# Reshaping a two-helix minibinder against TagF

The target is TagF, a type VI secretion system-associated protein from Rhodobacterales.

Target sequence: MFGFYGKIPAHGDFIRFRADVSFVAKWDQFLQEGLGESREALNSKWGAAYQNAPIWRFVLDPDVCGKRAMTGILMPSQDRVGRRFPLTIFHSLPQATSPSLLDDEPLMTELENTALACLDAQIDKDELARRLDAVPFMQAADTGDANGHSYWLSTFYAGTARRDTRRFDGMPKPAQFVELLTPDRGR

Starting 65-residue minibinder: MMSEKELIEEIFKRLRRILDDDAELSDLFNEFKKYLSKEEAEEITNLLSSIYYSAKRMLHIIARR

Predicted starting complex, target first:
């Protein structure tokens, strides 16, 4: 069943749901360090880059961010007073899973639509939880190899839909996080 | 006459400009908040978030084509 972690406009503080402590602790560290590095790299341009950043789909191997393999999406968001921090929607996987799961358009599109709806301040964490409980998730994706990688996909909004895929050893390093905010071609 | 691809590219370009301006406006209102009540500041924050949502939603709808 899907959980979430991060910020949405309906709340003045962090929200979390069905969040395994080891996953969320490492995920939060990834976001905090990555956001910090990206602010230094982008300086005065950070706000625009953050607002223009795409939603990223992810598939994580086991032991990359906590013990369990994970899939989900990462979306730029903010709280009720405008403090910027992403919303993550996630689901544990029983084993290493092929990154072809990133291309499960019915599933991933539904997650993306659900996350985008939360940018409307009318949608609070209880409504988010209710909508996620209605999302069917059948593990139909092929088994993957447990290589210690993270796999990422976004659709670039530059004319036709363009796929931007990334693979990292483990989680992206803090200095690499800016690549998720500014994924332009060749970037 | 613009092709479908050219129309999509132009629409995305303009939506990205809206998102850039929304971010800049958010930064200005963070400074302007000292002249606002708490309620006024929260309402403007919600309105800026609504602009962000609308632009992102349009990008998402069109990108699925």

The binder lays two helices against TagF. Helix 1 runs from the target's Y157–T160 loop past its Q51 and N52, and binder D27 forms a salt bridge with target R84. Helix 2 stretches from target V81 along the helix bearing T109, N113, L116 and D120, where binder Y53, R57 and H60 sit.

All structures and outcomes here are computed, and none has been confirmed by experiment. Each round tests substitutions on the incumbent, the best design so far.

## Round 1: S50K + Y53G

S50K + Y53G gives a large predicted gain. On helix 2, Y53 lay against target L116, L119 and D120, while glycine only grazes the last two. K50 reaches target Q122, where serine had no steady partner. Binder S49 also picks up target P9 and Q122, and binder R57 adds a hydrogen bond to the target's N113 backbone.

Removing the ring may let the helix settle closer, although the two substitutions are not tested separately. Both are carried forward.

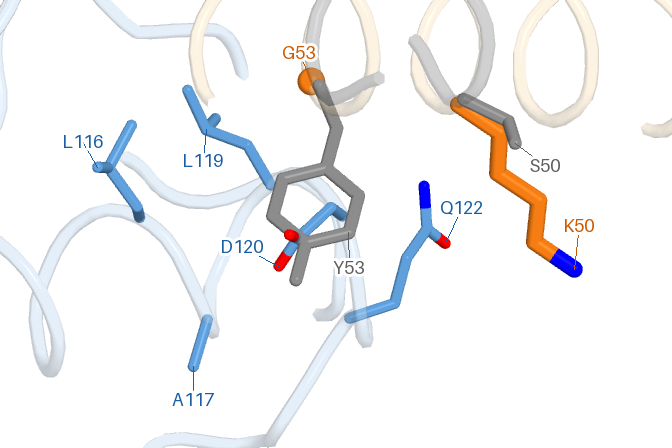
S50K + Y53G beside target L116, L119, D120 and Q122, with old side chains in gray, new ones in orange and target residues in blue. The close-ups each come from a single predicted structure, whose polar contacts are dashed; the discussion ignores those that don't recur across predictions.

## Round 2: R64K

R64K leaves the modelled interface about level. At the end of helix 2, arginine rested against target T109. Lysine keeps that contact, hydrogen-bonds to it and forms salt bridges with target E105 and E112. It also approaches the target's own R57, and that repulsion may offset the attractions. The incumbent stays.

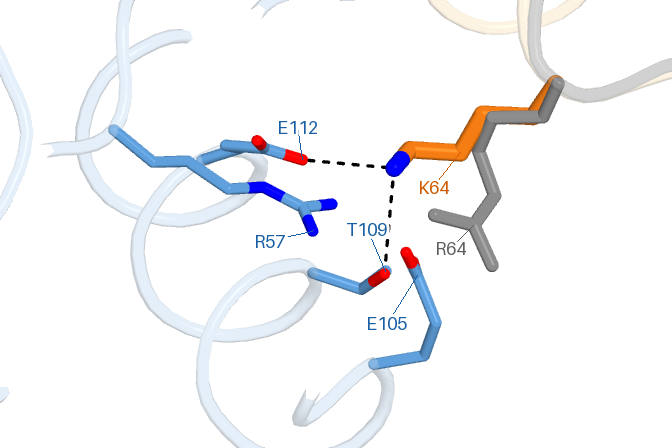
R64K with target R57, E105, T109 and E112.

## Round 3: Y52T + K56I

Y52T + K56I is computed to be unfavorable. In helix 2, Y52 touched target Q51 and L119 and hydrogen-bonded to the P76 backbone; threonine manages only a bond to Q51. K56 donated hydrogen bonds to the backbone of target Q51 and A53, which isoleucine cannot do, and I56 leans on target L116 instead.

Binder H60 also loses target L116. The missing backbone bonds are a plausible cost, but either substitution could be responsible, and neither is kept.

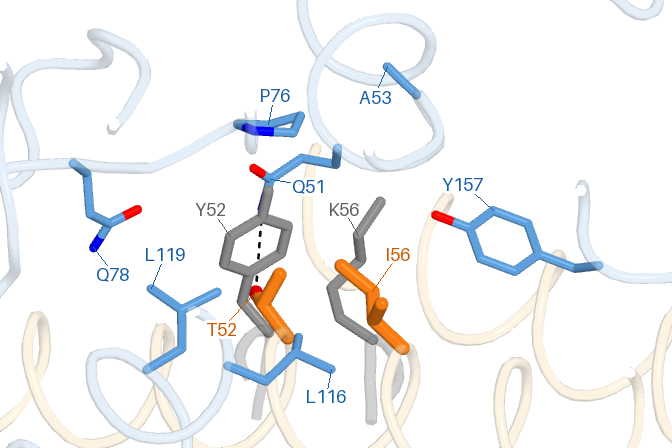
Y52T + K56I among target Q51, A53, P76, L116 and L119.

## Round 4: F12Q + D20Q + K50R

With F12Q + D20Q + K50R, the prediction hardly moves. On helix 1, Q12 only skims the loop where phenylalanine met target Y157, and Q20 trades a hydrogen bond to target N52 for contact with A48. On helix 2, R50 meets target Q122 much as lysine did. These positions seem tolerant, and the incumbent stands.

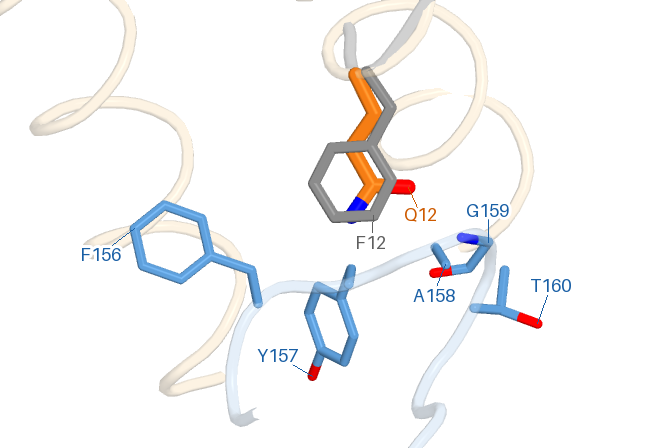
F12Q beside the target loop from F156 to T160.

## Round 5: R16D + R57Y + R64N

The modelled interface deteriorates sharply with R16D + R57Y + R64N. Binder R16 formed a salt bridge with target D184, which aspartate cannot replace. Binder R57 hydrogen-bonded to target N113 and paired with D120, whereas tyrosine merely lies against N113 and L116. N64 scarcely reaches target T109.

Stripping positive charge from a face that meets acidic residues probably hurts, though the loss cannot be assigned to one position. The set is discarded.

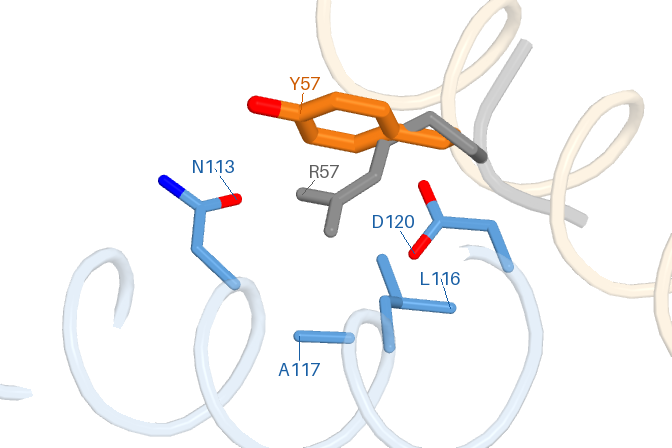
R57Y against target N113, L116, A117 and D120.

## Round 6: R16Q + S26K

R16Q + S26K is computed to be neutral. Q16 gives up the salt bridge to target D184 and rests against N52. Further along helix 1, where serine only brushed target R84, K26 hydrogen-bonds to target Q51 and Q78. Its positive charge sits near R84, however, and binder D27 loses its salt bridge there. The changes may cancel, and the incumbent is retained.

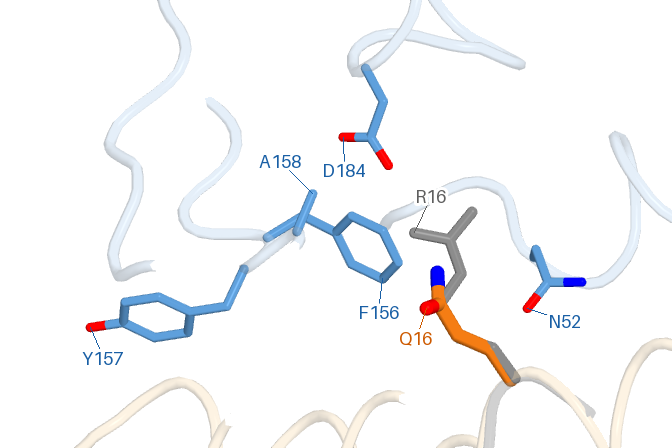
R16Q with target N52, Y157 and D184.

## Round 7: Y52S

Y52S brings a predicted gain. The tyrosine's contacts with target Q51, L119 and P76 give way to a serine that just grazes Q51 and Q78. Earlier in helix 2, binder E42 gains contact with target R80, and binder N46 with target Q122, while S49 and K56 each give up a hydrogen bond.

The helix may seat better without the ring, but the contacts do not fully explain the result. Similar neighboring gains accompanied the loss in round 3, so threonine's branching or the K56I substitution may have outweighed them there. S52 joins the incumbent.

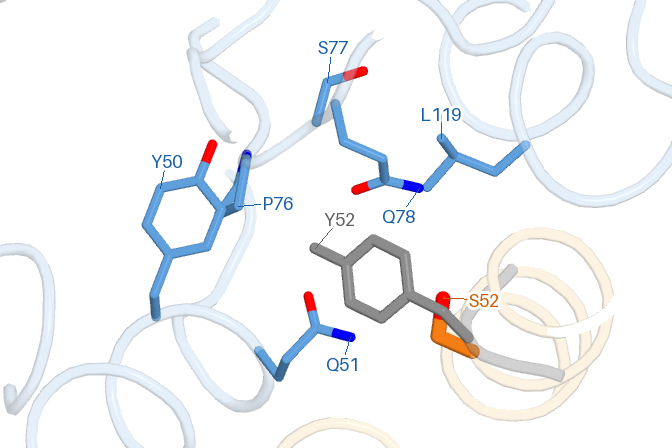
Y52S near target Q51, P76, Q78 and L119.

## Round 8: K5Q + L19M + D20S

K5Q + L19M + D20S makes no clear computed difference. On helix 1, position 5 remains at the fringe of target T160. M19 adds target Q51 to leucine's contact with N52, and S20 preserves aspartate's hydrogen bond to N52, so that bond needs no charge. Binder K56 gains contacts while binder R57 loses a bond to target N113. Nothing is carried forward.

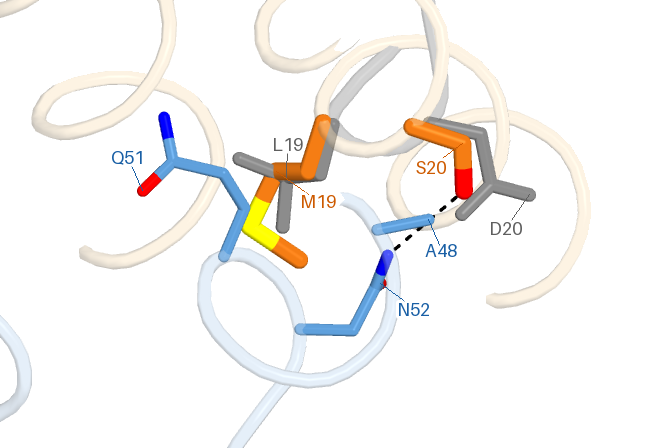
L19M + D20S facing target A48, Q51 and N52.

## Round 9: I8M + E42Y

The modelled interface holds steady with I8M + E42Y. Neither residue at binder position 8 has a lasting target contact. On helix 2, E42 formed a salt bridge with target R80, while tyrosine lies along R80 and V81. Broader surface contact may make up for the lost charge pair. The incumbent is unchanged.

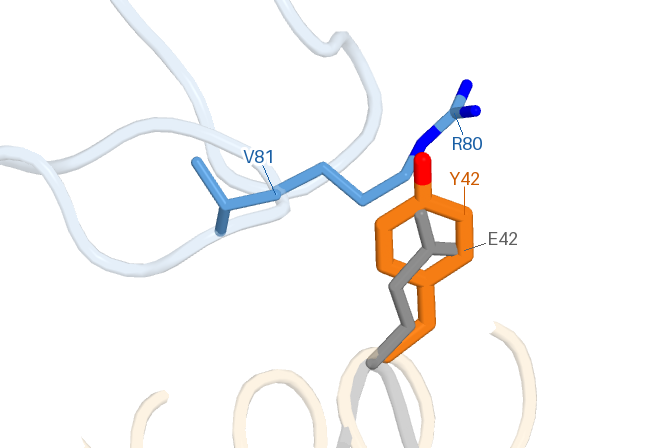
E42Y next to target R80 and V81.

## Round 10: D20E + T45F + N46Q

D20E + T45F + N46Q is computed to be favorable. On helix 2, threonine touched target V81, and F45 covers both V81 and G82, a nonpolar patch that should suit a flat ring. N46 hydrogen-bonded to target Q122; the longer Q46 reaches the target's P9 backbone while holding Q122 through its own backbone.

On helix 1, E20 loses the hydrogen bond to target N52, but binder A23 gains a backbone bond to target R84. The helix 2 changes look the likelier contributors, though none is isolated. All three enter the incumbent.

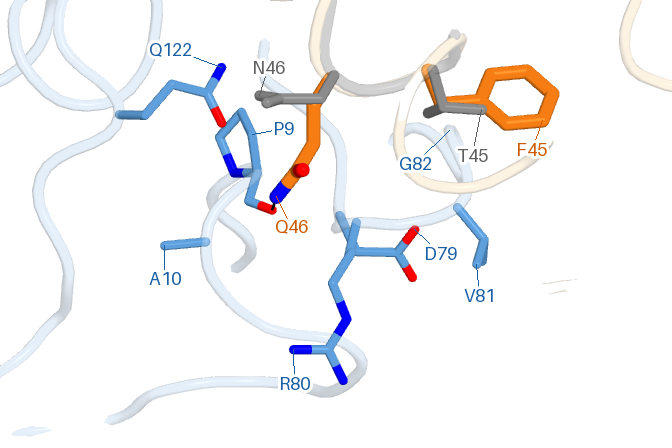
T45F + N46Q with target P9, V81, G82 and Q122.

## Round 11: K50M

K50M yields neither a predicted gain nor a loss. Methionine rests against target Q122 as lysine did, and binder Q46 adds a hydrogen bond to that residue. A long side chain appears to serve here with or without a charge. K50 stays.

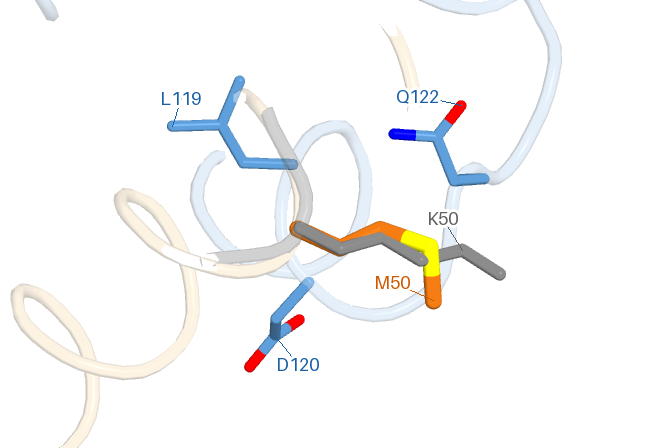
K50M near target L119, D120 and Q122.

## Round 12: K50Q + R57E + H60Y

For K50Q + R57E + H60Y, the computed outcome is essentially a tie. Q50 still meets target Q122. E57 loses arginine's hydrogen bonds to target N113 and puts a negative charge beside D120. Y60 gives up histidine's bond to N113 but keeps L116 and bonds to the target's I55 backbone.

Meanwhile, binder R64 engages target E112 and N113. These new contacts may compensate for the charge reversal, so arginine at 57 is not indispensable. The incumbent holds.

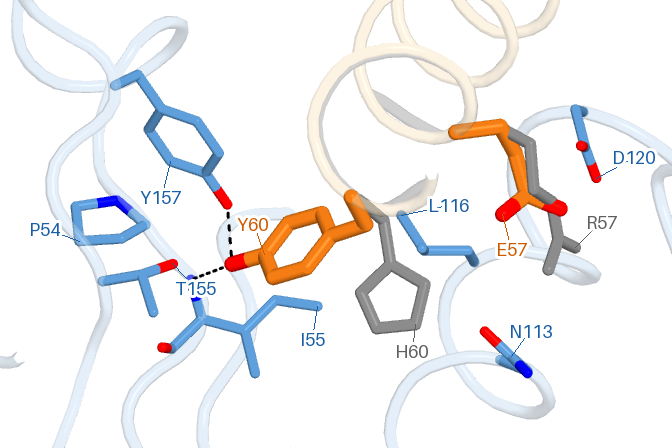
R57E + H60Y among target I55, N113, L116 and D120.

## Round 13: L19Q + R57Y + R64V

A predicted loss follows from L19Q + R57Y + R64V. Q19 keeps leucine's contacts with target Q51 and N52 and adds a bond to the Q51 backbone. Y57 covers target N113, L116 and D120 without arginine's hydrogen bonds or salt bridge, and V64 loses target T109.

As in round 5, both helix 2 arginines are gone. Unlike in round 12, R64 is unavailable to take over at N113, which may explain the difference. None of these substitutions is kept.

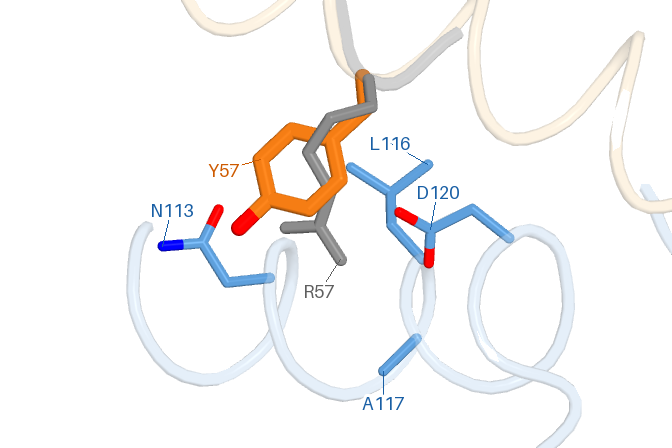
R57Y alongside target N113, L116, A117 and D120.

## Round 14: I8S + E9V + D22Q

I8S + E9V + D22Q has no appreciable predicted effect. S8 loses isoleucine's faint contact with target G159, while V9 settles against G159 where glutamate only brushed T160. Q22 drops aspartate's hydrogen bond to target Q51. These helix 1 contacts appear peripheral, and the incumbent remains.

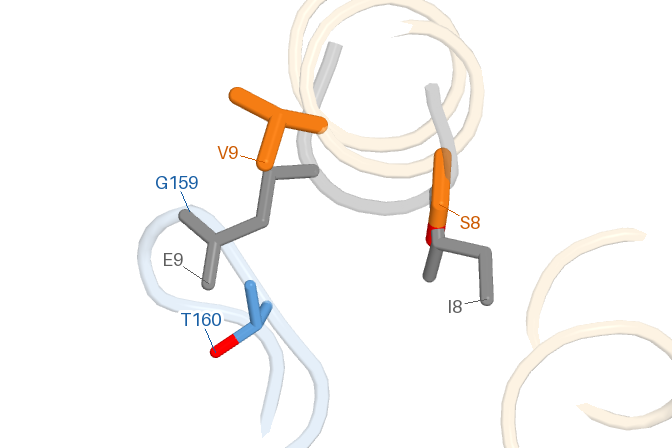
I8S + E9V opposite target G159 and T160.

## Round 15: F12I

F12I comes out even in the model. Phenylalanine lay against target A158 and G159, and isoleucine shifts to T160. Together with the glutamine in round 4, this suggests that the loop does not need an aromatic partner. F12 is retained.

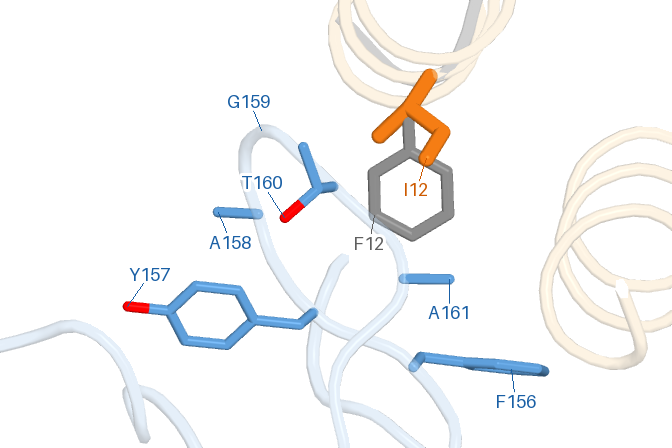
F12I beside target residues F156 to A161.

## Round 16: E20Y

E20Y leaves the prediction much as it was. Tyrosine rests on target A48, which glutamate hardly reached. However, binder L19, A23 and A63 lose contact with target Q51, G47 and F156 respectively, perhaps offsetting the added surface. The incumbent keeps E20.

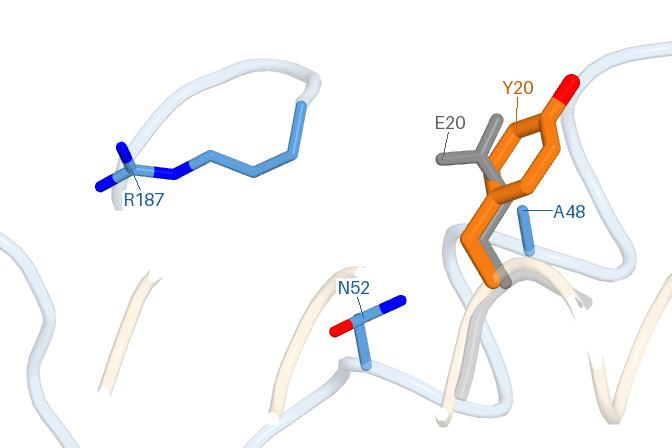
E20Y with target A48, N52 and R187.

## The resulting design

The best design comes from round 10 and carries D20E + T45F + N46Q + S50K + Y52S + Y53G. Its interface is modelled with confidence and represents a large predicted gain over the start.

Final sequence: MMSEKELIEEIFKRLRRILEDDAELSDLFNEFKKYLSKEEAEEIFQLLSKISGSAKRMLHIIARR

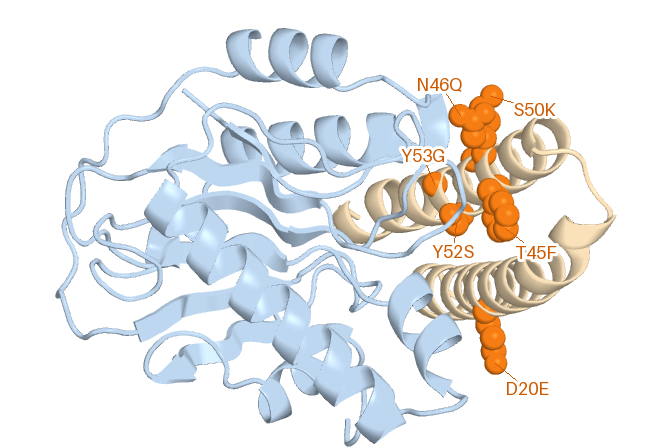
The final complex, with the target in pale blue, the binder in pale orange and side chains that differ from the start as orange spheres.

## What TagF wants from a binder

The predictions favor small residues in the middle of helix 2, with longer side chains on either side. Serine at binder position 52 has direct support, while glycine at 53 is supported together with K50. Toward the helix's start, the favored combination puts an aromatic F45 over target V81 and G82, a hydrogen-bonding Q46 at target P9, and a long residue at 50 against target Q122.

At the other end, binder R57 bonds to target N113 and D120, H60 meets target N113, L116 and F156, and R64 rests on target T109. The predictions favor keeping a positive, hydrogen-bonding side chain in this region.

Helix 1 contributes contacts around target Q51 and N52, plus salt bridges from binder R16 and D27 to target D184 and R84. Binder positions 5, 8, 9, 12 and 20 appear permissive.

The modelled results argue against the original tyrosines in the middle of helix 2, against pairing Y52T with K56I, and against combining R57Y with an uncharged residue at 64.